Q: The target is a cystatin fetuin-A-type domain of pig alpha-2-HS-glycoprotein, and the binder is an antibody Fv.

Target sequence: KVCPNCPLLAPLNDSRVVHAAESALAAFNAQSNGSYLQLVEISRAQLVPLSASVSVEFAVAVTDCVAKEAYSPTKCNLLVEKQYGFCKGTVTAKVNEEDVAVTCTVFQTQPV

Starting design: VH: QVQLQESGPGLVKPSETLSLTCTVSGFSVRNHNLHWVRQAPGKGLEWLGVIHILGGTFYNTPFTSRLTISVDTSKNQFSLKLSSVTAADTAVYYCARLEDKSFPHWGQGTLVTVSS VL: EIVLTQSPDFQSVTPKEKVTITCRASQSVSSKLHWYQQKPDQSPKLLIKHASTLQSGIPSRFSGSGSGTDFTLTINSLEAEDAATYYCQQLSDTPTTFGQGTKLEIK

A model of the two together, with the target as the first chain:
């Protein structure tokens, strides 16, 4: 018997998945006191169709921009010494908005 | 330029299913929240429901058991089906696109009459 | 469900006069209240969004005000083309709802 409200693994190029990753990252950057993060790639996604909820996991890269400022993201450069991070987000549809839960962790660069 | 246009049969018999299609141009149905609103002759506007970018549907309470909204991305269309119709469902039906939490874009409307 | 009650239901007005239409919500909608104009056999046209923000392409004689439960649409110096039915709409809570409409006619 089909489980209509169970999480389903989703293709990473699905437009709902891409939208969810972008929404989650935008929400993180809007509240961040640190560097603006750019999306690198989505690594995992799940859809819950009846709840209109998308969970995404994705890699990000640190830029030279400050996240909270009204700044042009297209002019942000990656750091000379590349820094990456990982985010998990859940985006849930509402009638005229979205609920977003997101956490991101930037990896420390280690010698060896 | 953003355009929406409703199409479907103008006459539906009681107890049958009303089926309408909204064909859009100037944007992709997969990128916007898309709504149906109706207006009975000489009456005000009544919101029916929405299909969200993320694929979820939300219906106005009186219609939850009878209404289905769906999207066909290959045809750039979204659709309404309302089952078990009565004369009370006679109305002009509009499709509309949500933008900035209001409705700046509407179709021209199509009259559907429910008559035996 | 949030009920929007407009006043008046009907008004016959002289050109160049100031016209005021009110919309009262049964509970607070904050500023998530929008105004539409509808002429016979046409779809609604957005005039004011978020209580007071004029939509692009709408003449400056239209303005909106209010928050919470009491909202006003004002037409300063009415023109003949403004004869229409006006609706308020809230998008604060599900379901989105519309007022019953206010019909303006030219004397």
């Amino acid at each position: 018997k089909v489980c209509p409200n169970c999480p389903l693994l989703a293709p990473l190029n699905d437009s709902r998945v891409v939208h969810a990753a972008e929404s989650a990252l935008a929400a993180f950057n809007a509240q961040s006191n640190g560097s603006y993060l750019q999306l690198v790639e989505i690594s995992r996604a799940q859809l819950v169709p009846l709840s209109a909820s998308v969970s995404v996991e994705f890699a990000v890269a640190v830029t030279d921009c400050v996240a909270k400022e009204a700044y042009s993201p297209t002019k942000c450069n990656l750091l000379v010494e590349k820094q990456y991070g990982f985010c998990k987000g859940t985006v849930t549809a509402k009638v005229n908005e979205e609920d977003v839960a997101v956490t991101c962790t930037v990896f420390q660069t280690q010698p060896v | 330029q953003v355009q929406l246009q409703e199409s479907g049969p103008g006459l539906v018999k009681p107890s049958e299913t009303l089926s309408l299609t909204c064909t859009v141009s100037g944007f992709s149905v997969r990128n916007h929240n898309l709504h149906w609103v109706r207006q009975a002759p000489g009456k005000g506007l009544e919101w029916l429901g929405v299909i969200h970018i993320l694929g979820g549907t939300f219906y106005n309470t009186p219609f939850t058991s009878r209404l289905t909204i769906s999207v066909d991305t290959s045809k750039n269309q979204f659709s309404l089906k309302l089952s078990s119709v009565t004369a009370a469902d006679t109305a002009v039906y509009y499709c509309a696109r949500l933008e900035d939490k209001s409705f700046p874009h509407w179709g021209q409307g199509t009259l559907v009459t429910v008559s035996s | 469900e949030i009920v929007l009650t407009q006043s008046p239901d009907f008004q016959s007005v002289t050109p160049k006069e100031k016209v005021t239409i009110t919309c009262r919500a049964s509970q607070s909608v904050s500023s998530k209240l929008h105004w539409y104009q509808q002429k016979p056999d046409q779809s609604p046209k957005l005039l004011i969004k978020h209580a007071s923000t004029l939509q692009s392409g709408i003449p400056s004689r239209f303005s909106g005000s209010g928050s919470g439960t009491d909202f006003t649409l004002t037409i300063n110096s009415l023109e003949a083309e403004d004869a229409a039915t006006y609706y308020c709409q809230q998008l604060s809570d599900t379901p989105t709802t519309f007022g019953q409409g206010t019909k303006l006619e030219i004397k």

Where does the antibody sit?

A: On a target helix carrying Arg16 and His19, neighbouring strands that include Ala93 and Glu98, and the loop from Lys94 to Glu97. Numbering is sequential along each chain, following no antibody scheme. The structures, and every verdict on whether binding rises, falls or holds, are computed rather than measured. Each design is built on and compared with the best so far, the reference.

Q: What about proline in place of heavy-chain Gly56, with glycine in place of heavy-chain Leu98?

A: Gly56, in CDR-H2, grazes target Ala52, while Leu98, in CDR-H3, rests against target Asn96. The design is predicted to bind about as tightly, so the reference stays. Proline meets target Ala52 and Ala93. Glycine nearly loses Asn96, which gains hydrogen bonds from heavy-chain Asn33 and His35. Gains and losses may cancel.

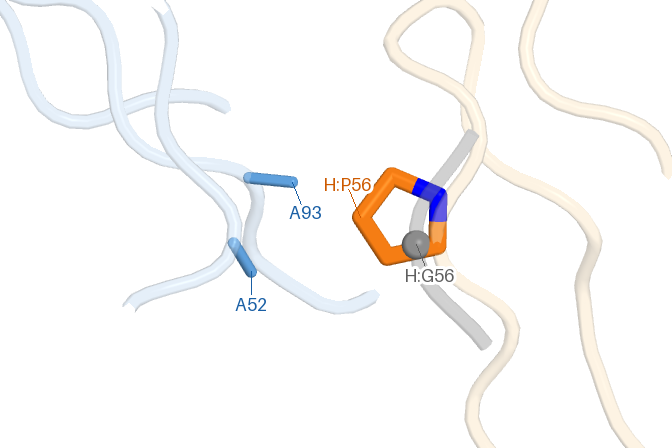
Proline in place of heavy-chain Gly56, with the old residue gray, the new one orange, and target Ala52 and Ala93 blue. The close-ups each come from a single predicted structure, whose polar contacts are dashed; a bond that most other predictions lack is treated as absent in the text.

Q: And serine in place of heavy-chain Arg30, with threonine in place of heavy-chain Lys101?

A: Arg30, in CDR-H1, brushes target Ser15, and Lys101, in CDR-H3, forms a salt bridge with target Glu97. This pair is predicted to bind more weakly. No reliable pose emerges, so blaming the lost positive charges is only a guess.

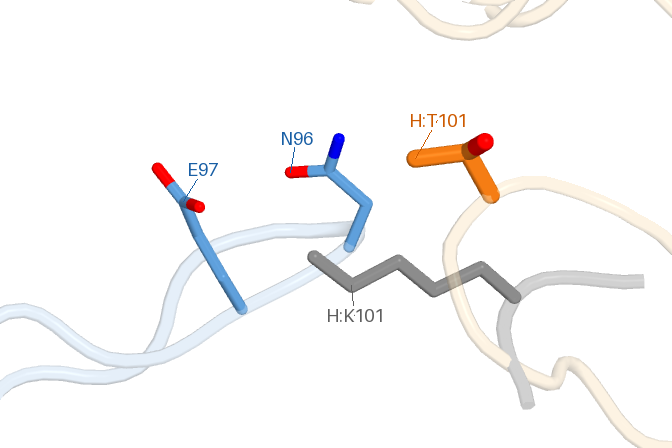
Threonine in place of heavy-chain Lys101, with target Asn96 and Glu97.

Q: In CDR-L3, what about serine in place of light-chain Asp93 and asparagine in place of light-chain Thr94?

A: Asp93 has no lasting target contact, and Thr94 lies against target Val95. Predicted to bind slightly more tightly, this becomes the reference. Asn94 still meets Val95 and Ser93 finds no steady partner, so the contacts leave the gain unexplained.

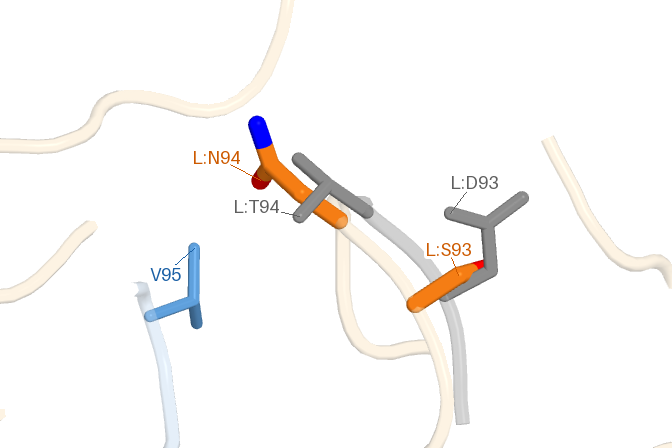
Serine and asparagine in place of light-chain Asp93 and Thr94, with target Val95.

Q: How does tyrosine in place of heavy-chain Leu54 fare?

A: This CDR-H2 leucine nestles among target Arg16, His19, Val91 and Ala93. With tyrosine, the antibody is predicted to bind far more weakly. It cannot be placed with confidence; possibly the ring is too large for the space between helix and strand.

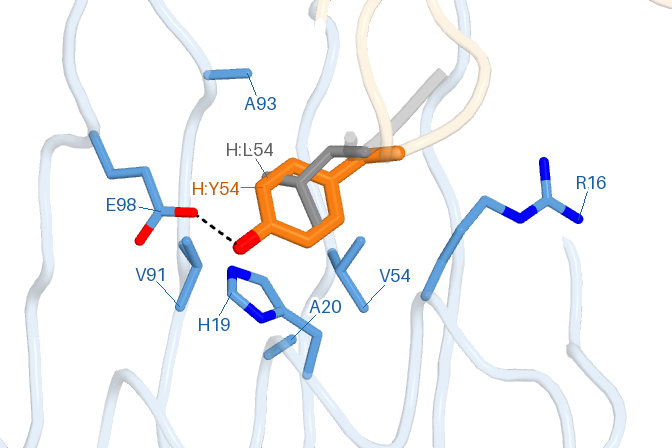
Tyrosine in place of heavy-chain Leu54, with target residues including Arg16, His19, Val91 and Ala93.

Q: What about arginine in place of heavy-chain Ile53, phenylalanine in place of heavy-chain Leu98, and asparagine in place of light-chain Ser31?

A: Ile53, in CDR-H2, leans on target His19. Leu98 only skims target Asn96 in this reference, and Ser31, in CDR-L1, has no steady contact. The design is predicted to bind more tightly, and all three swaps carry forward.

Arg53 keeps His19 while adding a hydrogen bond to target Ser23 and a salt bridge to target Glu98. Phe98 presses against Asn96, and light-chain Asn31 stays unengaged. Heavy-chain Arg30 and Asn31 gain hydrogen bonds to His19, though heavy-chain Lys101 loses its salt bridge. Arginine's reach and phenylalanine's broad ring may both help.

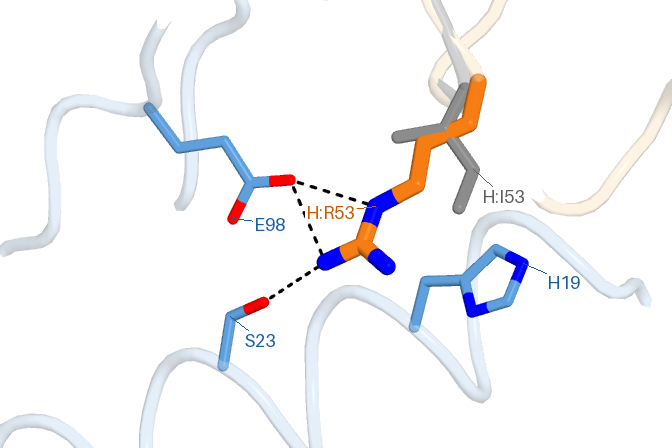
Arginine in place of heavy-chain Ile53, with target His19, Ser23 and Glu98.

Q: And serine in place of heavy-chain Phe98?

A: The ring lies against target Asn96. The serine version is predicted to bind more weakly. Serine makes no steady contact, and heavy-chain Arg30 and Asn31 lose their bonds to target His19, although the Lys101 salt bridge returns. The ring's packing seems worth keeping.

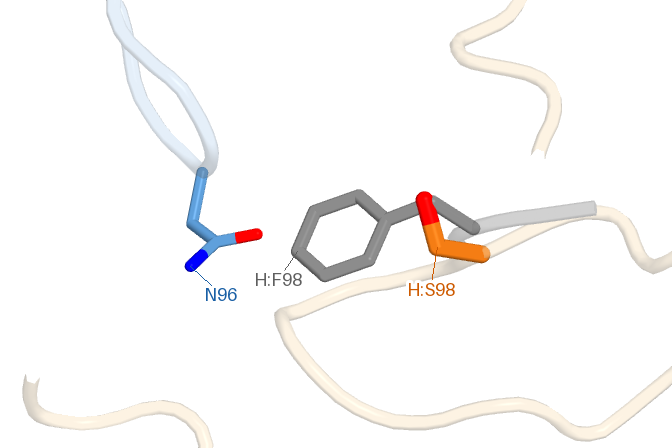
Serine in place of heavy-chain Phe98, with target Asn96.

Q: What does serine in place of light-chain Pro95 do?

A: Pro95, in CDR-L3, has no consistent contact with the target. The swap is predicted to make the antibody bind more tightly, and it joins the reference. Light-chain Ser95 and Ser92 gain hydrogen bonds to target Asn96 involving backbone atoms, and light-chain Ser93 pairs backbone to backbone with target Val95 and Asn96. Light-chain Asn94 eases off Val95. Proline restricts the backbone and lacks an amide hydrogen, so replacing it probably lets the loops pair.

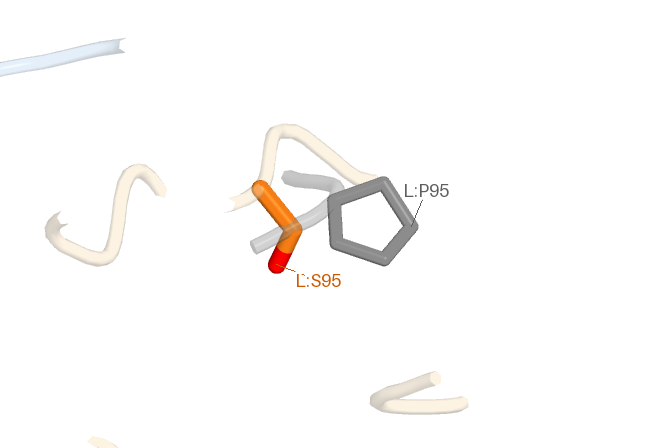
Serine in place of light-chain Pro95, with no target residue near enough to draw.

Q: What about leucine in place of both heavy-chain His35 and Phe98?

A: His35, in CDR-H1, lightly touches target Val95 and Asn96, and Phe98 rests on Asn96. This design is predicted to bind far more weakly. Leu35 has no steady contact, and Leu98 merely grazes Val95. That valine gains light-chain Leu91 but loses heavy-chain Trp47 and Val50 and its backbone bond to light-chain Ser93. Together, the swaps appear to unseat the target loop.

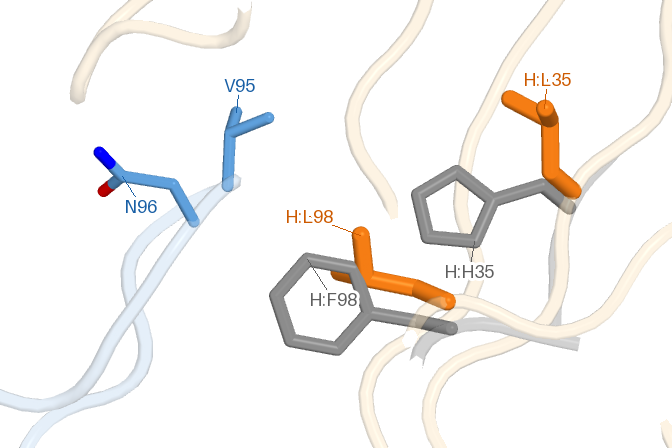
Leucine in place of heavy-chain His35 and Phe98, with target Val95 and Asn96.

Q: And asparagine in place of heavy-chain Arg30, phenylalanine in place of heavy-chain Leu54, and glutamine in place of light-chain Ser93?

A: Arg30 contacts target Ser15 and His19, and Leu54 touches target Arg16, Val91, Ala93 and Glu98. Ser93 bonds to the target loop's backbone and Glu97. The combination is predicted to bind far more weakly.

Yet Asn30 hydrogen-bonds to Ser15, Gln93 keeps the loop bonds, and Phe54 trades Arg16 and Ala93 for target His19, Ala20 and Val54. The contacts don't explain such a drop, though the tyrosine result makes a ring at heavy-chain 54 suspect.

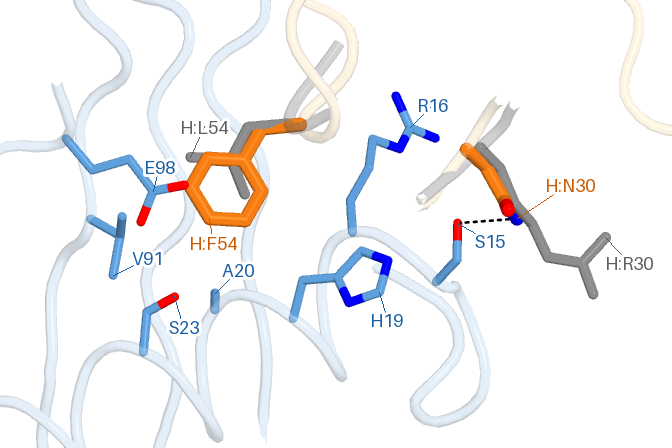
Asparagine and phenylalanine in place of heavy-chain Arg30 and Leu54, with target residues including Ser15, His19 and Val91.

Q: How about leucine in place of both heavy-chain Val50 and Phe58, with tyrosine in place of light-chain Ser93?

A: Both CDR-H2 residues touch target Val95, and Phe58 also covers target Ala93 and Lys94. Ser93 bonds to the same loop. The antibody is predicted to bind far more weakly, with no trustworthy pose. Reshaping so much around Val95 may spoil its fit, but no single swap can be blamed.

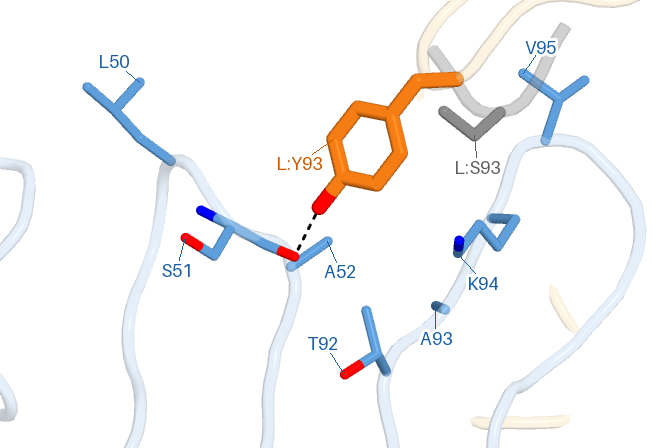
Tyrosine in place of light-chain Ser93, with the old binder overlaid on the new pose and target residues including Ala93, Lys94 and Val95.

Q: What about lysine in place of heavy-chain Arg53, tryptophan in place of heavy-chain Gly55, and glutamate in place of light-chain Thr96?

A: Arg53 engages target His19, Ser23 and Glu98, Gly55 brushes target Arg16, and Thr96 hydrogen-bonds to target Asn96. The result is predicted to bind far more weakly. The pose shifts, with tryptophan spreading across Arg16 and the target strands. Glu96 keeps the Asn96 bond, but Lys53 holds none of arginine's partners. The added bulk may push CDR-H2 out of position.

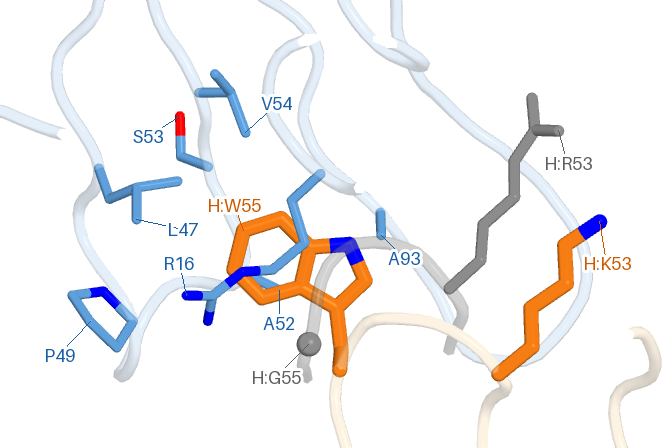
Lysine and tryptophan in place of heavy-chain Arg53 and Gly55, with target residues including Arg16, Ala52 and Ala93.

Q: And proline in place of heavy-chain Gly56, now with valine in place of light-chain Leu91?

A: Gly56 skims target Ala52, and Leu91, in CDR-L3, sits against target Asn96. This pairing is predicted to bind more tightly and becomes the reference. Proline again covers target Ala52 and Ala93, while valine hardly reaches Asn96. A compact nonpolar ring plausibly suits those alanines, but neither swap appears alone, so the credit is uncertain.

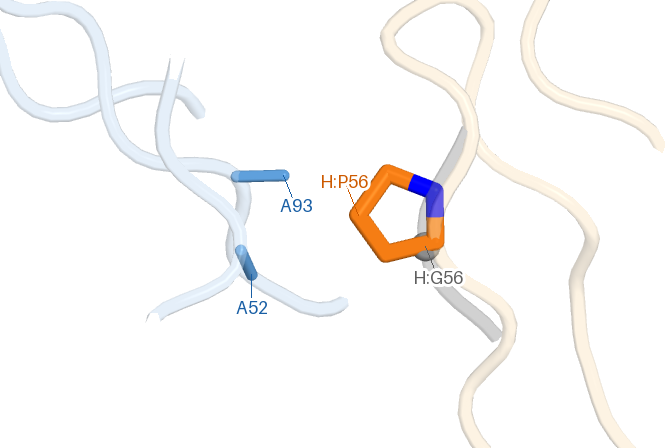
Proline in place of heavy-chain Gly56, with target Ala52 and Ala93.

Q: What about serine in place of heavy-chain Asn31, with tryptophan in place of light-chain Asn94?

A: Asn31 touches and hydrogen-bonds to target His19, while Asn94 grazes target Lys94 and Val95. Together they give a design predicted to bind more weakly. Serine loses the His19 bond. Tryptophan settles against Lys94, but light-chain Ser93 loses its backbone bond to target Asn96. Either loss could matter.

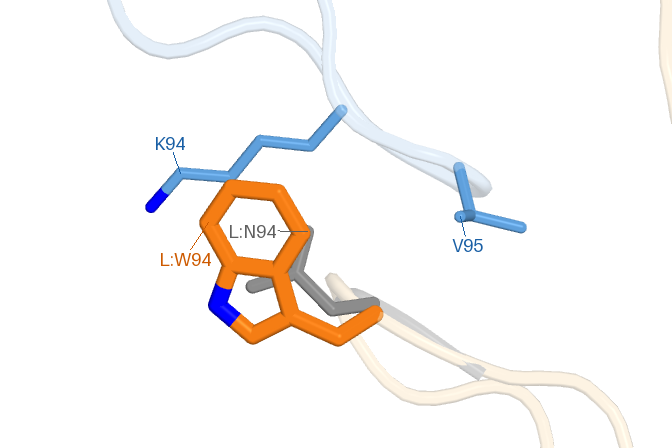
Tryptophan in place of light-chain Asn94, with target Lys94 and Val95.

Q: And aspartate in place of light-chain Asn94?

A: Asn94 only just reaches target Lys94 and Val95. Predicted binding is about unchanged, and the reference stays. Aspartate is equally peripheral and forms no salt bridge with the lysine, which may be why its charge adds little.

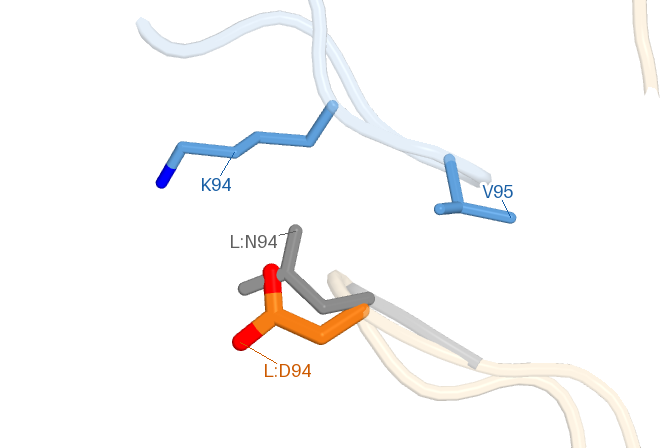
Aspartate in place of light-chain Asn94, with target Lys94 and Val95.

Q: How does glutamine in place of heavy-chain Phe58 fare?

A: Phe58 lies across target Ala93, Lys94 and Val95. With glutamine, the design is predicted to bind more weakly. Gln58 still touches Lys94 and Val95 and hydrogen-bonds to the Ala93 backbone, but that apparently cannot replace a broad nonpolar face.

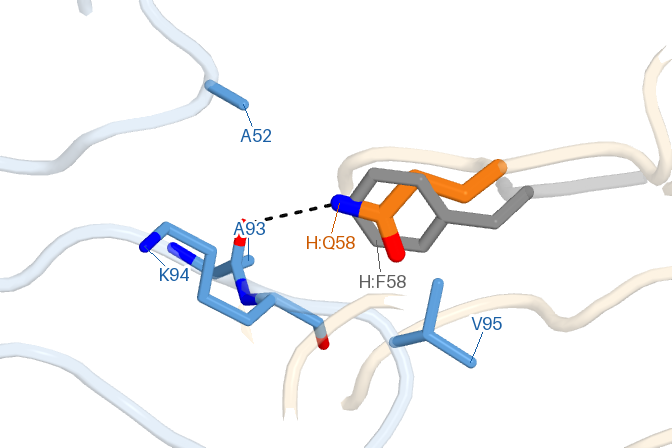
Glutamine in place of heavy-chain Phe58, with target Ala52, Ala93, Lys94 and Val95.

Q: What about glutamine in place of light-chain Ser93 by itself?

A: Ser93 pairs with the backbone of target Val95 and Asn96 and touches target Glu97. The design is predicted to bind about as tightly, so serine stays. Glutamine keeps the pairing, touches target Lys94, and hydrogen-bonds to Glu97 and target Asp99, perhaps merely replacing bonds to water. This suggests the earlier drop involving Gln93 comes from the accompanying heavy-chain swaps.

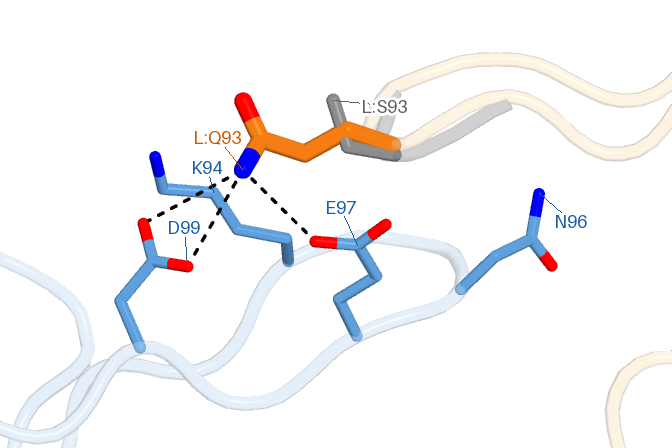
Glutamine in place of light-chain Ser93, with target Lys94, Asn96, Glu97 and Asp99.

Q: Which design comes out best?

A: The current reference, predicted to bind far more tightly than the start, with a confidently modelled interface. It carries heavy-chain Arg53, Pro56 and Phe98, and light-chain Asn31, Val91, Ser93, Asn94 and Ser95.

Its sequence: VH: QVQLQESGPGLVKPSETLSLTCTVSGFSVRNHNLHWVRQAPGKGLEWLGVIHRLGPTFYNTPFTSRLTISVDTSKNQFSLKLSSVTAADTAVYYCARFEDKSFPHWGQGTLVTVSS VL: EIVLTQSPDFQSVTPKEKVTITCRASQSVSNKLHWYQQKPDQSPKLLIKHASTLQSGIPSRFSGSGSGTDFTLTINSLEAEDAATYYCQQVSSNSTTFGQGTKLEIK

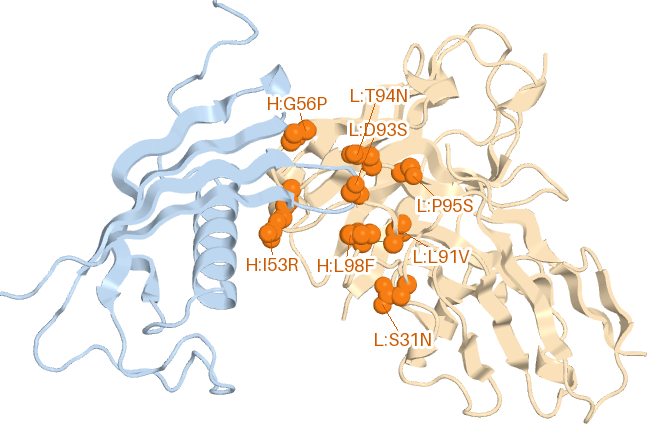
The whole complex, with the target pale blue, the binder pale orange, and side chains that differ from the start as orange spheres.

Q: What does this target want from a binder?

A: The predictions favor nonpolar packing around target Val95, from heavy-chain Trp47 and Phe58, and a ring at heavy-chain 98 against target Asn96. They also favor a CDR-L3 whose backbone can pair with that loop, with serine rather than proline at light-chain 95.

Toward the helix, they favor heavy-chain Arg53 reaching target Ser23 and Glu98, heavy-chain Asn31 bonding to target His19, and modest nonpolar residues at heavy-chain 54 and 56. Of these, only the preference for Leu54 has support from a lone swap.

They disfavor aromatic rings at heavy-chain 54, polar replacements for heavy-chain Phe58 or Phe98, and possibly bulk at heavy-chain 55. Extra polar contacts at the rim bring no clear predicted gain.